Antibody Fv variants against a Pseudomonadota lipoprotein

The target is a lipoprotein from Pseudomonadota, possibly one domain of it: MTLDYLDFDYSEDADGTGTFDAMASVQPAQLVHLQAEVARVLAWAHAGFPGECQPLEDGGTWHYDLRGSQETSAPLALEFDAETSRLSATPGFAGAPRTTVCLTLSGSADFCAGFREAFGLD

Starting Fv (residues prefixed H: or L:, numbered sequentially per chain): VH: QVQLQQWGAGLLKPSETLSLTCAVYGGSISLRFLSWIRQPPGKGLEWIGEINHTGKTNYNPSLKSRVTMSVDTSKNQFSLKVSSVTAADTAVYFCARSDIKSAGMDVWGKGTTVTVSS VL: QSVLTQPPSASGTPGQRVSISCSGSSSNIGSTFVWWYQQLPGTAPKLLIFFNDERPSGVPDRFSGSKSGTSASLAISGLRSEDEADYYCAARDNSTGGWVFGTGTKVTVL

This is the structural model for those sequences.
């Protein structure tokens, strides 16, 4: 399975636990595709490690953190009148929001090996 | 290409223990669940249980008291035992291996018919 | 044991669309995902759909799945005689971590 939006960085602790971090930032037209990709990753983890989604320190095998934010900006129409030496600023309408999703997965050595194989990560 | 071959005694008397073995050829058992599923004559599929390469098991709660599964990683094999069989245990028994991507049972054995006499 | 409920049969003529429902509960379909299996007469089941709506390689796109709430549906468009089989939905149970199968639907091509 290929990931078009989520690009995971992997790091491993000395005790064999590992962490996958991904961030993606998209315009509204892409948001449904990003959401589907996040859902597919989490679906894989829940199906492959059923009932094991708890922090490792609580006896689980894997856990995740999923965060999102939205950002909008509004342009300013800036005009300088050379006869009066005045700058005018006219606010425009806010543009479509940009959504950023951060997905972190942490897990045991078995979880991390399975994740790398399932999504083709090295 | 991954293939599963299964074997075991097909004719049992009531109260005996059903014992089946499944071998995985052309593929790994690591990071995957290995399942047993049964199908009584003319009826639907019933999941019995699963085991992974570390020996972790999940069993169907309705069968849990009578079911034991084991894995032998050196032989790429896993086994099912069902104790105290009755006529209700008469079925075709399938072994299956999960796929890492789909997390579903994508490779199946051909089935072993088990008959418990009356 | 929990079981997912399917109609016992469904039928259609070649070229038609047939849909098979699968009804579960919040502990299975409502909190996990749905798989579909096809079982041709005298054979082992074959994985047809995973994660609600994804197809394994080699499964035609005329097979499609969906999920809503505690129910799921398999649709077969462009029905063909080779689609005559038993179809089973399956899901994980969130409380036990194990599998639950549907009661099965026999599809007949008229």
């Amino acid at each position: 399975m290929t990931l078009d939006y989520l690009d995971f960085d992997y790091s491993e602790d000395a005790d064999g636990t590992g962490t996958f971090d991904a961030m993606a930032s998209v315009q509204p037209a892409q948001l449904v595709h990003l959401q589907a990709e996040v859902a597919r990753v989490l679906a894989w983890a829940h199906a492959g490690f059923p009932g094991e989604c708890q922090p490792l320190e609580d006896g689980g095998t894997w856990h995740y953190d999923l965060r999102g934010s939205q950002e909008t900006s509004a342009p300013l129409a800036l005009e300088f009148d050379a006869e009066t030496s005045r700058l005018s600023a006219t606010p425009g309408f806010a543009g479509a929001p940009r959504t950023t999703v951060c997905l972190t997965l942490s897990g045991s050595a078995d979880f991390c090996a399975g994740f790398r194989e399932a999504f083709g990560l090295d | 290409q991954v293939q599963l071959q299964q074997w075991g005694a097909g004719l049992l008397k009531p109260s005996e223990t059903l014992s089946l073995t499944c071998a995985v050829y052309g593929g790994s058992i690591s990071l995957r669940f290995l399942s047993w599923i049964r199908q009584p004559p003319g009826k639907g599929l019933e999941w019995i249980g699963e085991i992974n390469h570390t020996g972790k098991t999940n069993y169907n709660p309705s069968l849990k008291s009578r079911v034991t599964m084991s894995v032998d990683t050196s032989k790429n094999q896993f086994s099912l035992k069902v104790s105290s069989v009755t006529a209700a245990d008469t079925a075709v028994y399938f072994c299956a291996r999960s796929d890492i991507k789909s997390a579903g049972m994508d490779v199946w054995g051909k089935g072993t018919t088990v008959t418990v006499s009356s | 044991q929990s079981v997912l409920t399917q109609p016992p049969s469904a039928s259609g003529t070649p070229g038609q669309r047939v849909s098979i429902s699968c009804s579960g509960s919040s502990s299975n379909i409502g909190s996990t995902f749905v798989w579909w299996y096809q079982q041709l007469p005298g054979t082992a089941p074959k994985l047809l759909i995973f994660f609600n709506d994804e197809r394994p390689s080699g499964v035609p796109d005329r097979f499609s799945g969906s999920k809503s709430g505690t129910s799921a549906s398999l649709a077969i468009s462009g029905l063909r005689s080779e689609d005559e089989a038993d179809y089973y939905c399956a899901a994980r149970d969130n409380s036990t971590g194990g599998w639950v199968f549907g009661t099965g639907t026999k599809v007949t091509v008229l």

Every structure and every effect on binding described here is computed, not measured.

The first variant, L:Gly97→Tyr, replaces a CDR-L3 glycine that only grazes the target's Pro50. Predicted affinity is higher, and this becomes the current lead. The tyrosine lies against Pro50 and Gly51, probably covering loop surface that glycine cannot reach.

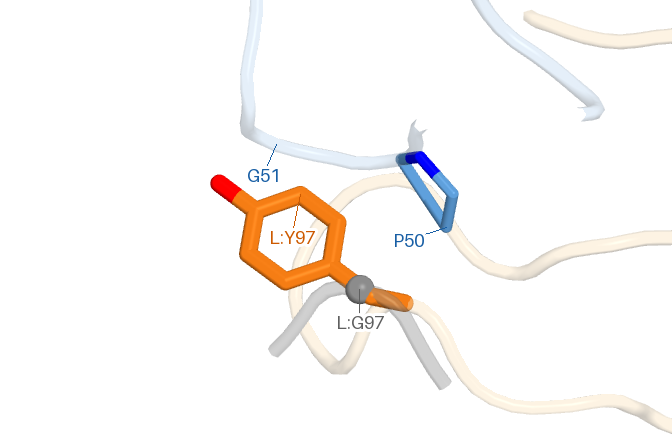
L:Gly97→Tyr beside Pro50 and Gly51, with the old residue gray, the new one orange and the target blue. These views use one predicted model apiece and draw its polar contacts as dashes; the text goes by what most predictions agree on, which may be fewer bonds.

H:Arg32→Gly + H:Lys56→Tyr + H:Lys101→Trp replaces the salt-bridge partners of Glu117 and Glu52, and a lysine brushing Met1, Trp44 and Ala118. Predicted affinity is far lower. The Fv docks differently, with H:Tyr56 on Ala96 and Pro97, perhaps because both bridges are gone.

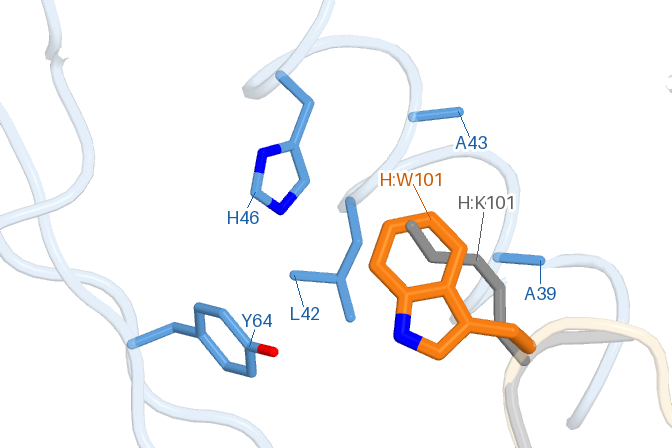
H:Lys101→Trp near Leu42, His46 and Tyr64, with the old binder overlaid on the new pose.

H:Ile100→His alters a CDR-H3 residue that rests on Gly114, Glu117 and Ala118 and hydrogen-bonds through its backbone to Trp44. The result is much lower predicted affinity. Histidine keeps that bond but packs only against Gly114, and H:His53 loses its hydrogen bond to Asp110. The polar ring seems to fit poorly in this background.

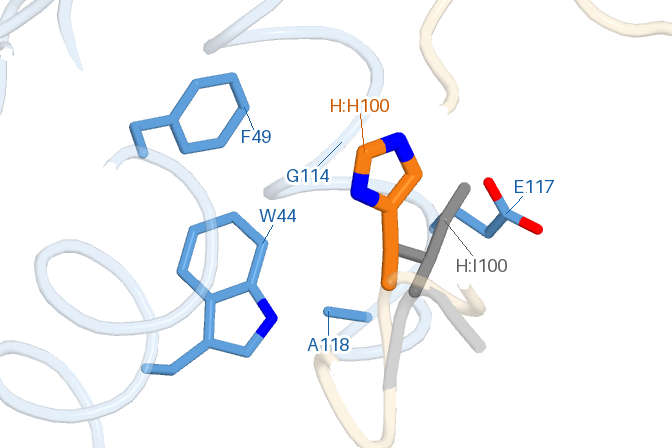
H:Ile100→His among Trp44, Gly114, Glu117 and Ala118.

H:Arg32→Glu reverses the CDR-H1 charge paired with Glu117. Predicted affinity comes out lower. The glutamate finds no stable partner and is probably repelled by Glu117.

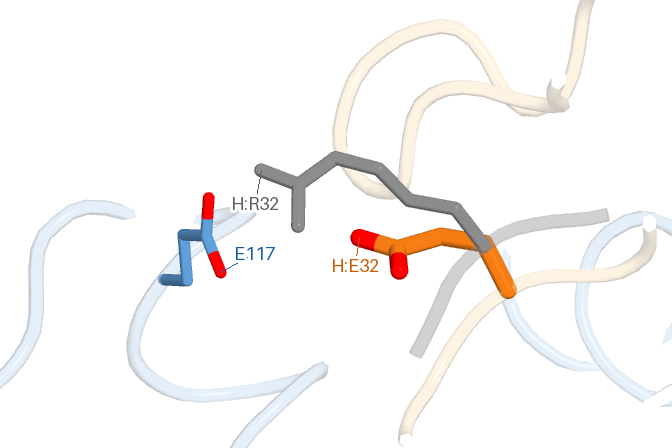
H:Arg32→Glu opposite Glu117.

H:Phe33→Lys + H:Ala103→Pro + L:Phe33→Val changes residues resting on Pro50, Ala47 and Ala43, respectively. With higher predicted affinity, it becomes the current lead. H:Lys33 forms a salt bridge with Glu52, proline stays on Ala47, and valine hardly reaches Ala43. The bridge or a stiffer CDR-H3 could explain the gain, but neither is isolated.

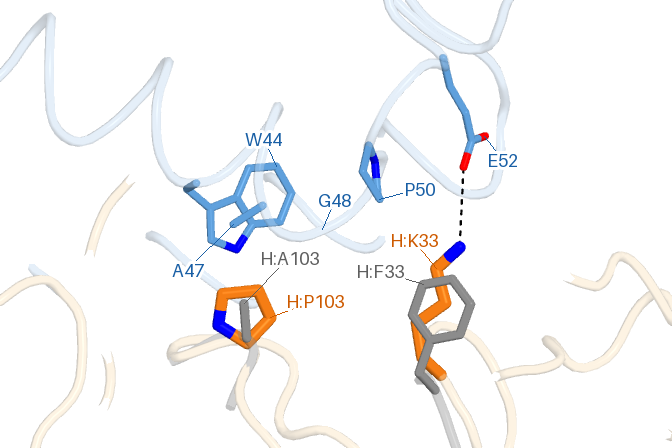
H:Phe33→Lys + H:Ala103→Pro near Ala47, Pro50 and Glu52.

H:Ile100→His is tried on this lead, where isoleucine still meets Trp44, Gly114, Glu117 and Ala118. Predicted affinity is about the same. Histidine now packs against and hydrogen-bonds to Glu117, which may offset losing Ala118. Its cost apparently depends on the surrounding residues. Isoleucine stays.

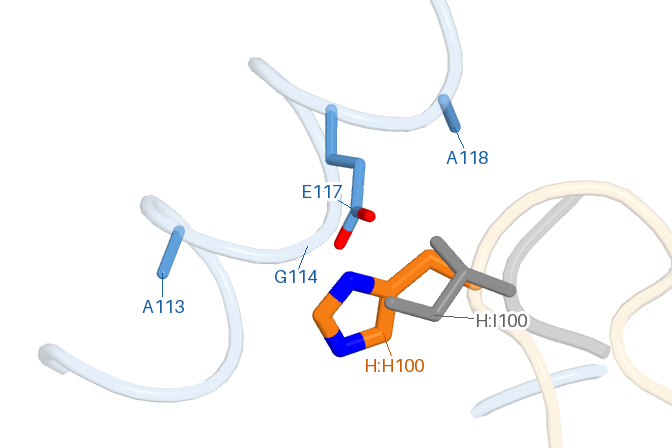
H:Ile100→His beside Gly114, Glu117 and Ala118.

H:Lys101→Glu flips the charge of a CDR-H3 residue lying on Ala118. Predicted affinity barely moves, so the lead stands. Glutamate keeps that contact and adds a hydrogen bond to the Met1 backbone, suggesting that charge matters little here.

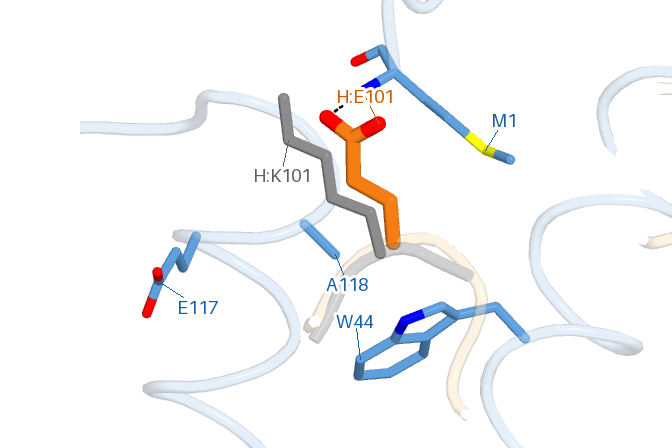
H:Lys101→Glu near Met1 and Ala118.

In H:Leu31→Tyr + H:Lys56→His + L:Phe51→Gln, the original leucine touches Asp110 and Ala113, the lysine pairs with Glu52, and the phenylalanine covers Met1, Arg40 and Trp44. This variant's predicted affinity is far lower. Tyrosine keeps leucine's partners, but histidine disengages and glutamine packs only against Ala43. Losing a salt bridge along with aromatic packing is the likely cause.

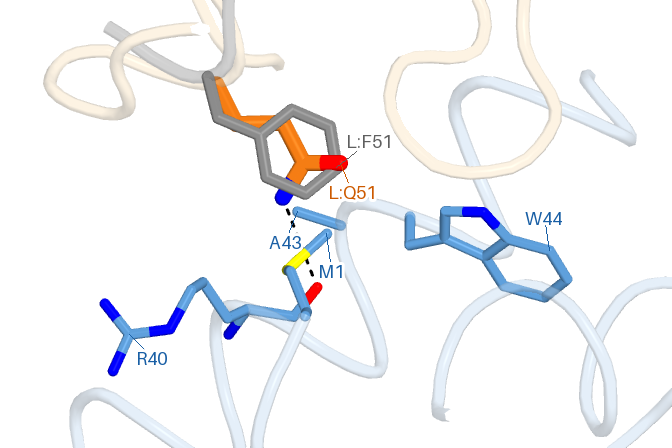
L:Phe51→Gln among Met1, Arg40, Ala43 and Trp44.

H:Lys33→Tyr + H:Lys101→Met + L:Phe50→Gln changes a Glu52 partner, an Ala118 contact and a framework residue with no stable contact. Predicted affinity is essentially unchanged, and the lead is kept. Tyrosine hydrogen-bonds to Glu52 and methionine still covers Ala118, so each plausibly stands in for its lysine.

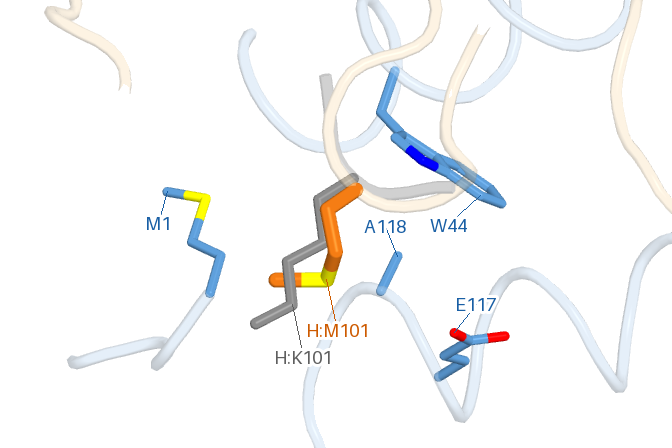
H:Lys101→Met near Trp44 and Ala118.

H:Leu31→Tyr + H:Lys33→Arg + L:Phe51→Tyr enlarges the leucine on Asp110 and Ala113, a lysine bridging to Glu52, and the ring on Met1, Arg40 and Trp44. Lower predicted affinity follows. Arginine keeps the bridge and bonds to the Gly48 backbone, while L:Tyr51 bonds to the backbone of Ala39 and Arg40. Lost packing against Asp110, Met1 and Trp44 may outweigh these new hydrogen bonds.

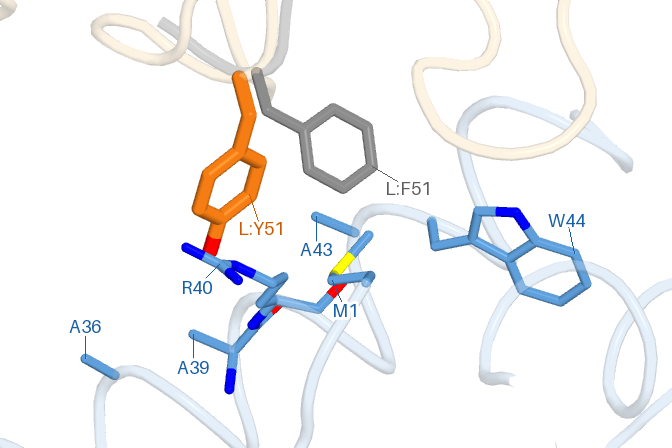
L:Phe51→Tyr beside Ala39, Arg40, Ala43 and Trp44.

H:Leu31→Thr + L:Glu54→Lys + L:Arg92→Thr alters the same leucine, the glutamate paired with Arg40, and an arginine touching Pro50 and the Ala47 backbone. Predicted affinity is lower. H:Thr31 hydrogen-bonds to Glu117 and L:Thr92 retains Pro50, but the Arg40 bridge and Ala47 bond vanish, as does H:Lys33's bridge. A positive charge facing Arg40 probably contributes.

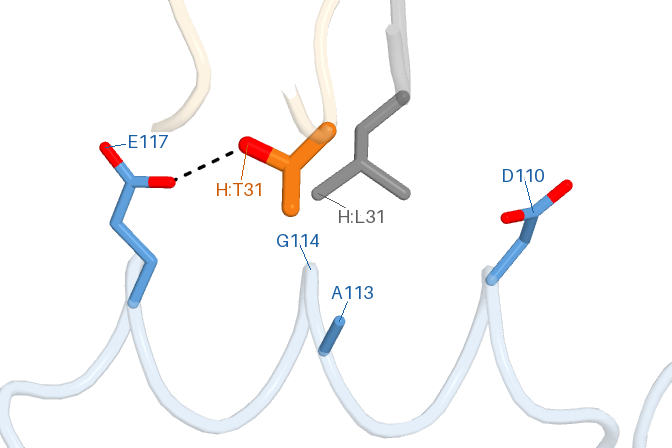
H:Leu31→Thr near Ala113, Gly114 and Glu117.

H:Glu50→Val + H:Ile100→Leu + L:Tyr97→Arg replaces a glutamate grazing Pro50, the isoleucine on Gly114, Glu117 and Ala118, and the tyrosine on Pro50 and Gly51. Predicted affinity holds level, leaving the lead in place. Leucine keeps Glu117, Ala118 and the Trp44 bond, while arginine lies along Pro50 and Glu52 and bonds to the Gly51 backbone. Both appear to preserve similar coverage.

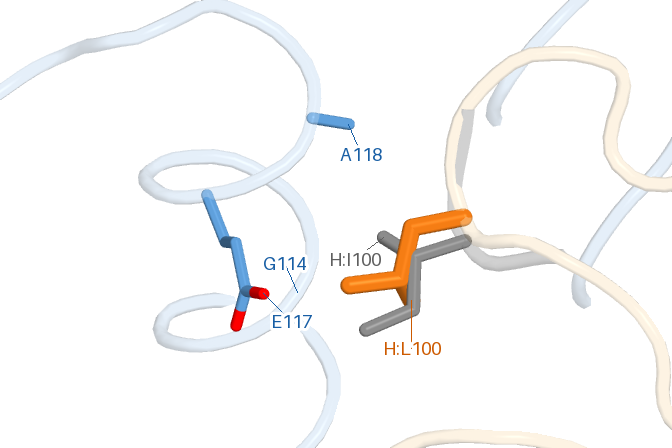
H:Ile100→Leu beside Gly114, Glu117 and Ala118.

H:Leu31→Phe + H:Thr54→Arg + L:Arg92→Asn changes the leucine on Asp110 and Ala113, a threonine skimming Asp110, and the arginine at Ala47 and Pro50. Here predicted affinity is lower. Phenylalanine keeps leucine's partners and H:Arg54 gains a salt bridge to Asp110. However, H:His53's bond to Asp110, H:Lys33's bridge and the Ala47 bond all disappear, which may cost more.

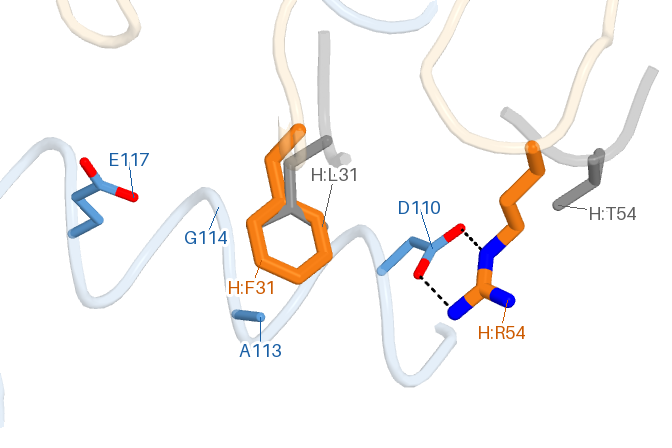
H:Leu31→Phe + H:Thr54→Arg near Asp110 and Ala113.

H:Lys33→Phe + H:Ile100→Val + L:Val33→His replaces a Glu52 partner, the isoleucine on Gly114, Glu117 and Ala118, and a valine just reaching Ala43. Predicted affinity is higher, making this the current lead. The restored phenylalanine covers Gly48 and Pro50, H:Val100 keeps all of isoleucine's contacts, and histidine sits against Ala43. Better overall packing is a plausible reason.

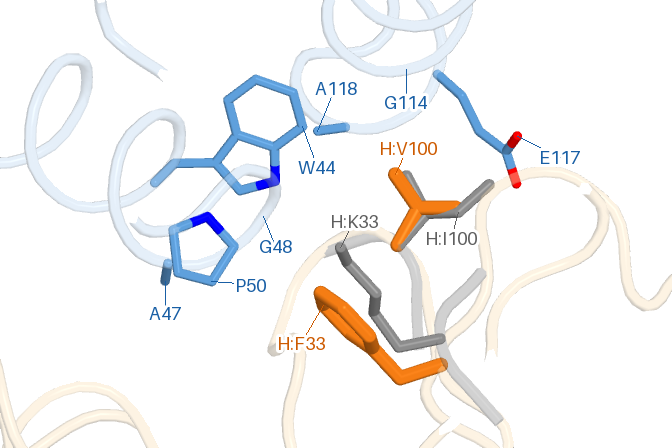
H:Ile100→Val + H:Lys33→Phe with Trp44, Gly48, Pro50 and Glu117.

H:Leu31→Ile + H:Arg32→Lys + L:Phe50→Met swaps the leucine on Asp110 and Ala113, Glu117's salt-bridge partner, and a framework ring grazing Arg40. The variant has lower predicted affinity. None of the new residues holds a contact, suggesting that CDR-H1 depends on shape and reach as well as chemical class.

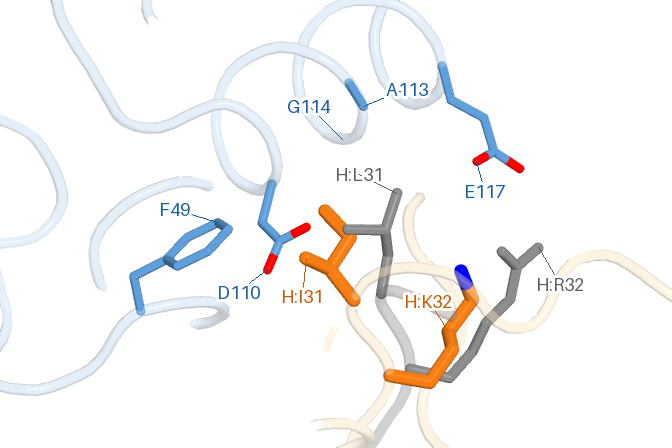
H:Leu31→Ile + H:Arg32→Lys near Asp110, Ala113 and Glu117.

L:His33→Val changes the CDR-L1 residue against Ala43. There is little difference in predicted affinity, and histidine stays. Valine only brushes Ala43, while L:Trp35 regains Ala47. The current lead's gain therefore probably comes from its two latest heavy-chain mutations, singly or together.

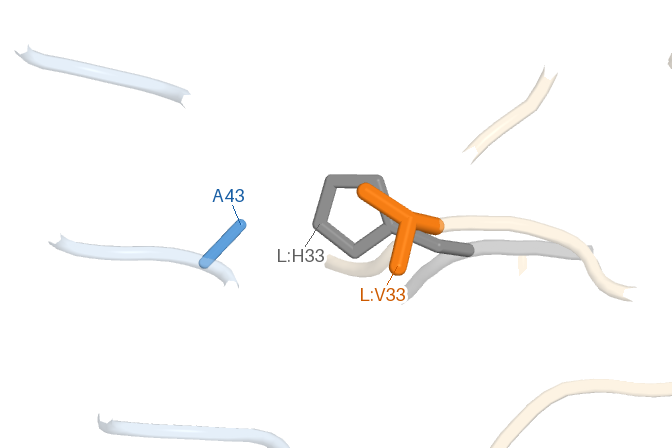
L:His33→Val beside Ala43.

H:Arg32→Asn + L:Phe51→Trp + L:Glu54→Tyr replaces the salt-bridge partners of Glu117 and Arg40, plus the ring spanning Arg40, Ala43, Trp44 and Ala47. Predicted affinity is far lower. No reliable pose emerges, so new contacts cannot explain the result, though removing both bridges may contribute.

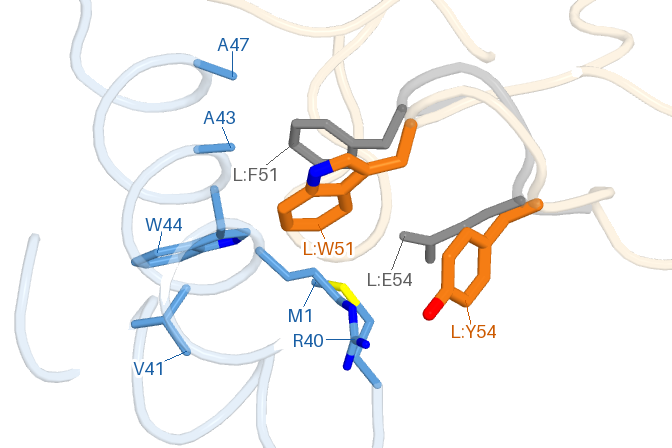
L:Phe51→Trp + L:Glu54→Tyr with Arg40, Ala43, Trp44 and Ala47.

The best design overall is the start with H:Ile100→Val + H:Ala103→Pro + L:Phe33→His + L:Gly97→Tyr. Its predicted affinity is far higher than the start's, and its interface is modelled with confidence.

Final sequence: VH: QVQLQQWGAGLLKPSETLSLTCAVYGGSISLRFLSWIRQPPGKGLEWIGEINHTGKTNYNPSLKSRVTMSVDTSKNQFSLKVSSVTAADTAVYFCARSDVKSPGMDVWGKGTTVTVSS VL: QSVLTQPPSASGTPGQRVSISCSGSSSNIGSTHVWWYQQLPGTAPKLLIFFNDERPSGVPDRFSGSKSGTSASLAISGLRSEDEADYYCAARDNSTYGWVFGTGTKVTVL

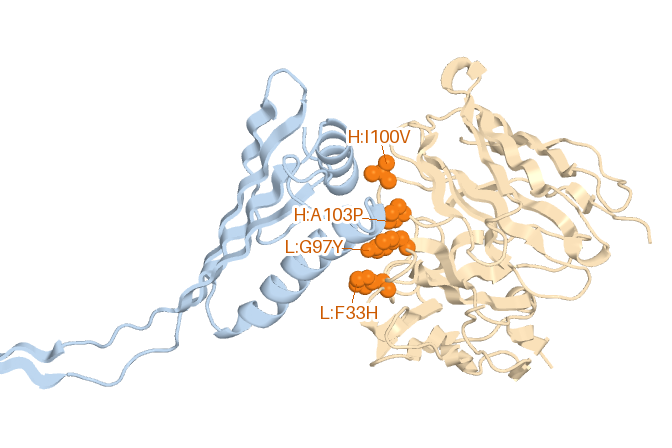
The final complex, with the target pale blue, the binder pale orange and side chains that differ from the start as orange spheres.

The predictions favor a binder that covers two helices and a loop. On the helix from Asp110 to Ala118, they prefer H:Leu31 against Asp110 and Ala113, H:Arg32 paired with Glu117, and H:His53 bonded to Asp110. H:100 suits an aliphatic residue such as valine, with its backbone bonded to Trp44. On the helix from Arg40 to Gly48, they favor the nonpolar ring of L:Phe51, L:Glu54 opposite Arg40, and a compact residue such as H:Pro103 on Ala47. The loop from Pro50 to Glu52 suits H:Phe33, a large side chain such as tyrosine at L:97, and the positive charge of H:Lys56. H:101 and L:33 look tolerant.

The predictions argue most clearly against replacing H:Arg32, and histidine at H:100 is neutral at best. Changes at H:Leu31, H:Lys56, L:Phe51, L:Glu54 and L:Arg92 always accompany lower predicted affinity, though they appear only in combinations. Avoid assuming that a new hydrogen bond or salt bridge will repay the contacts it displaces.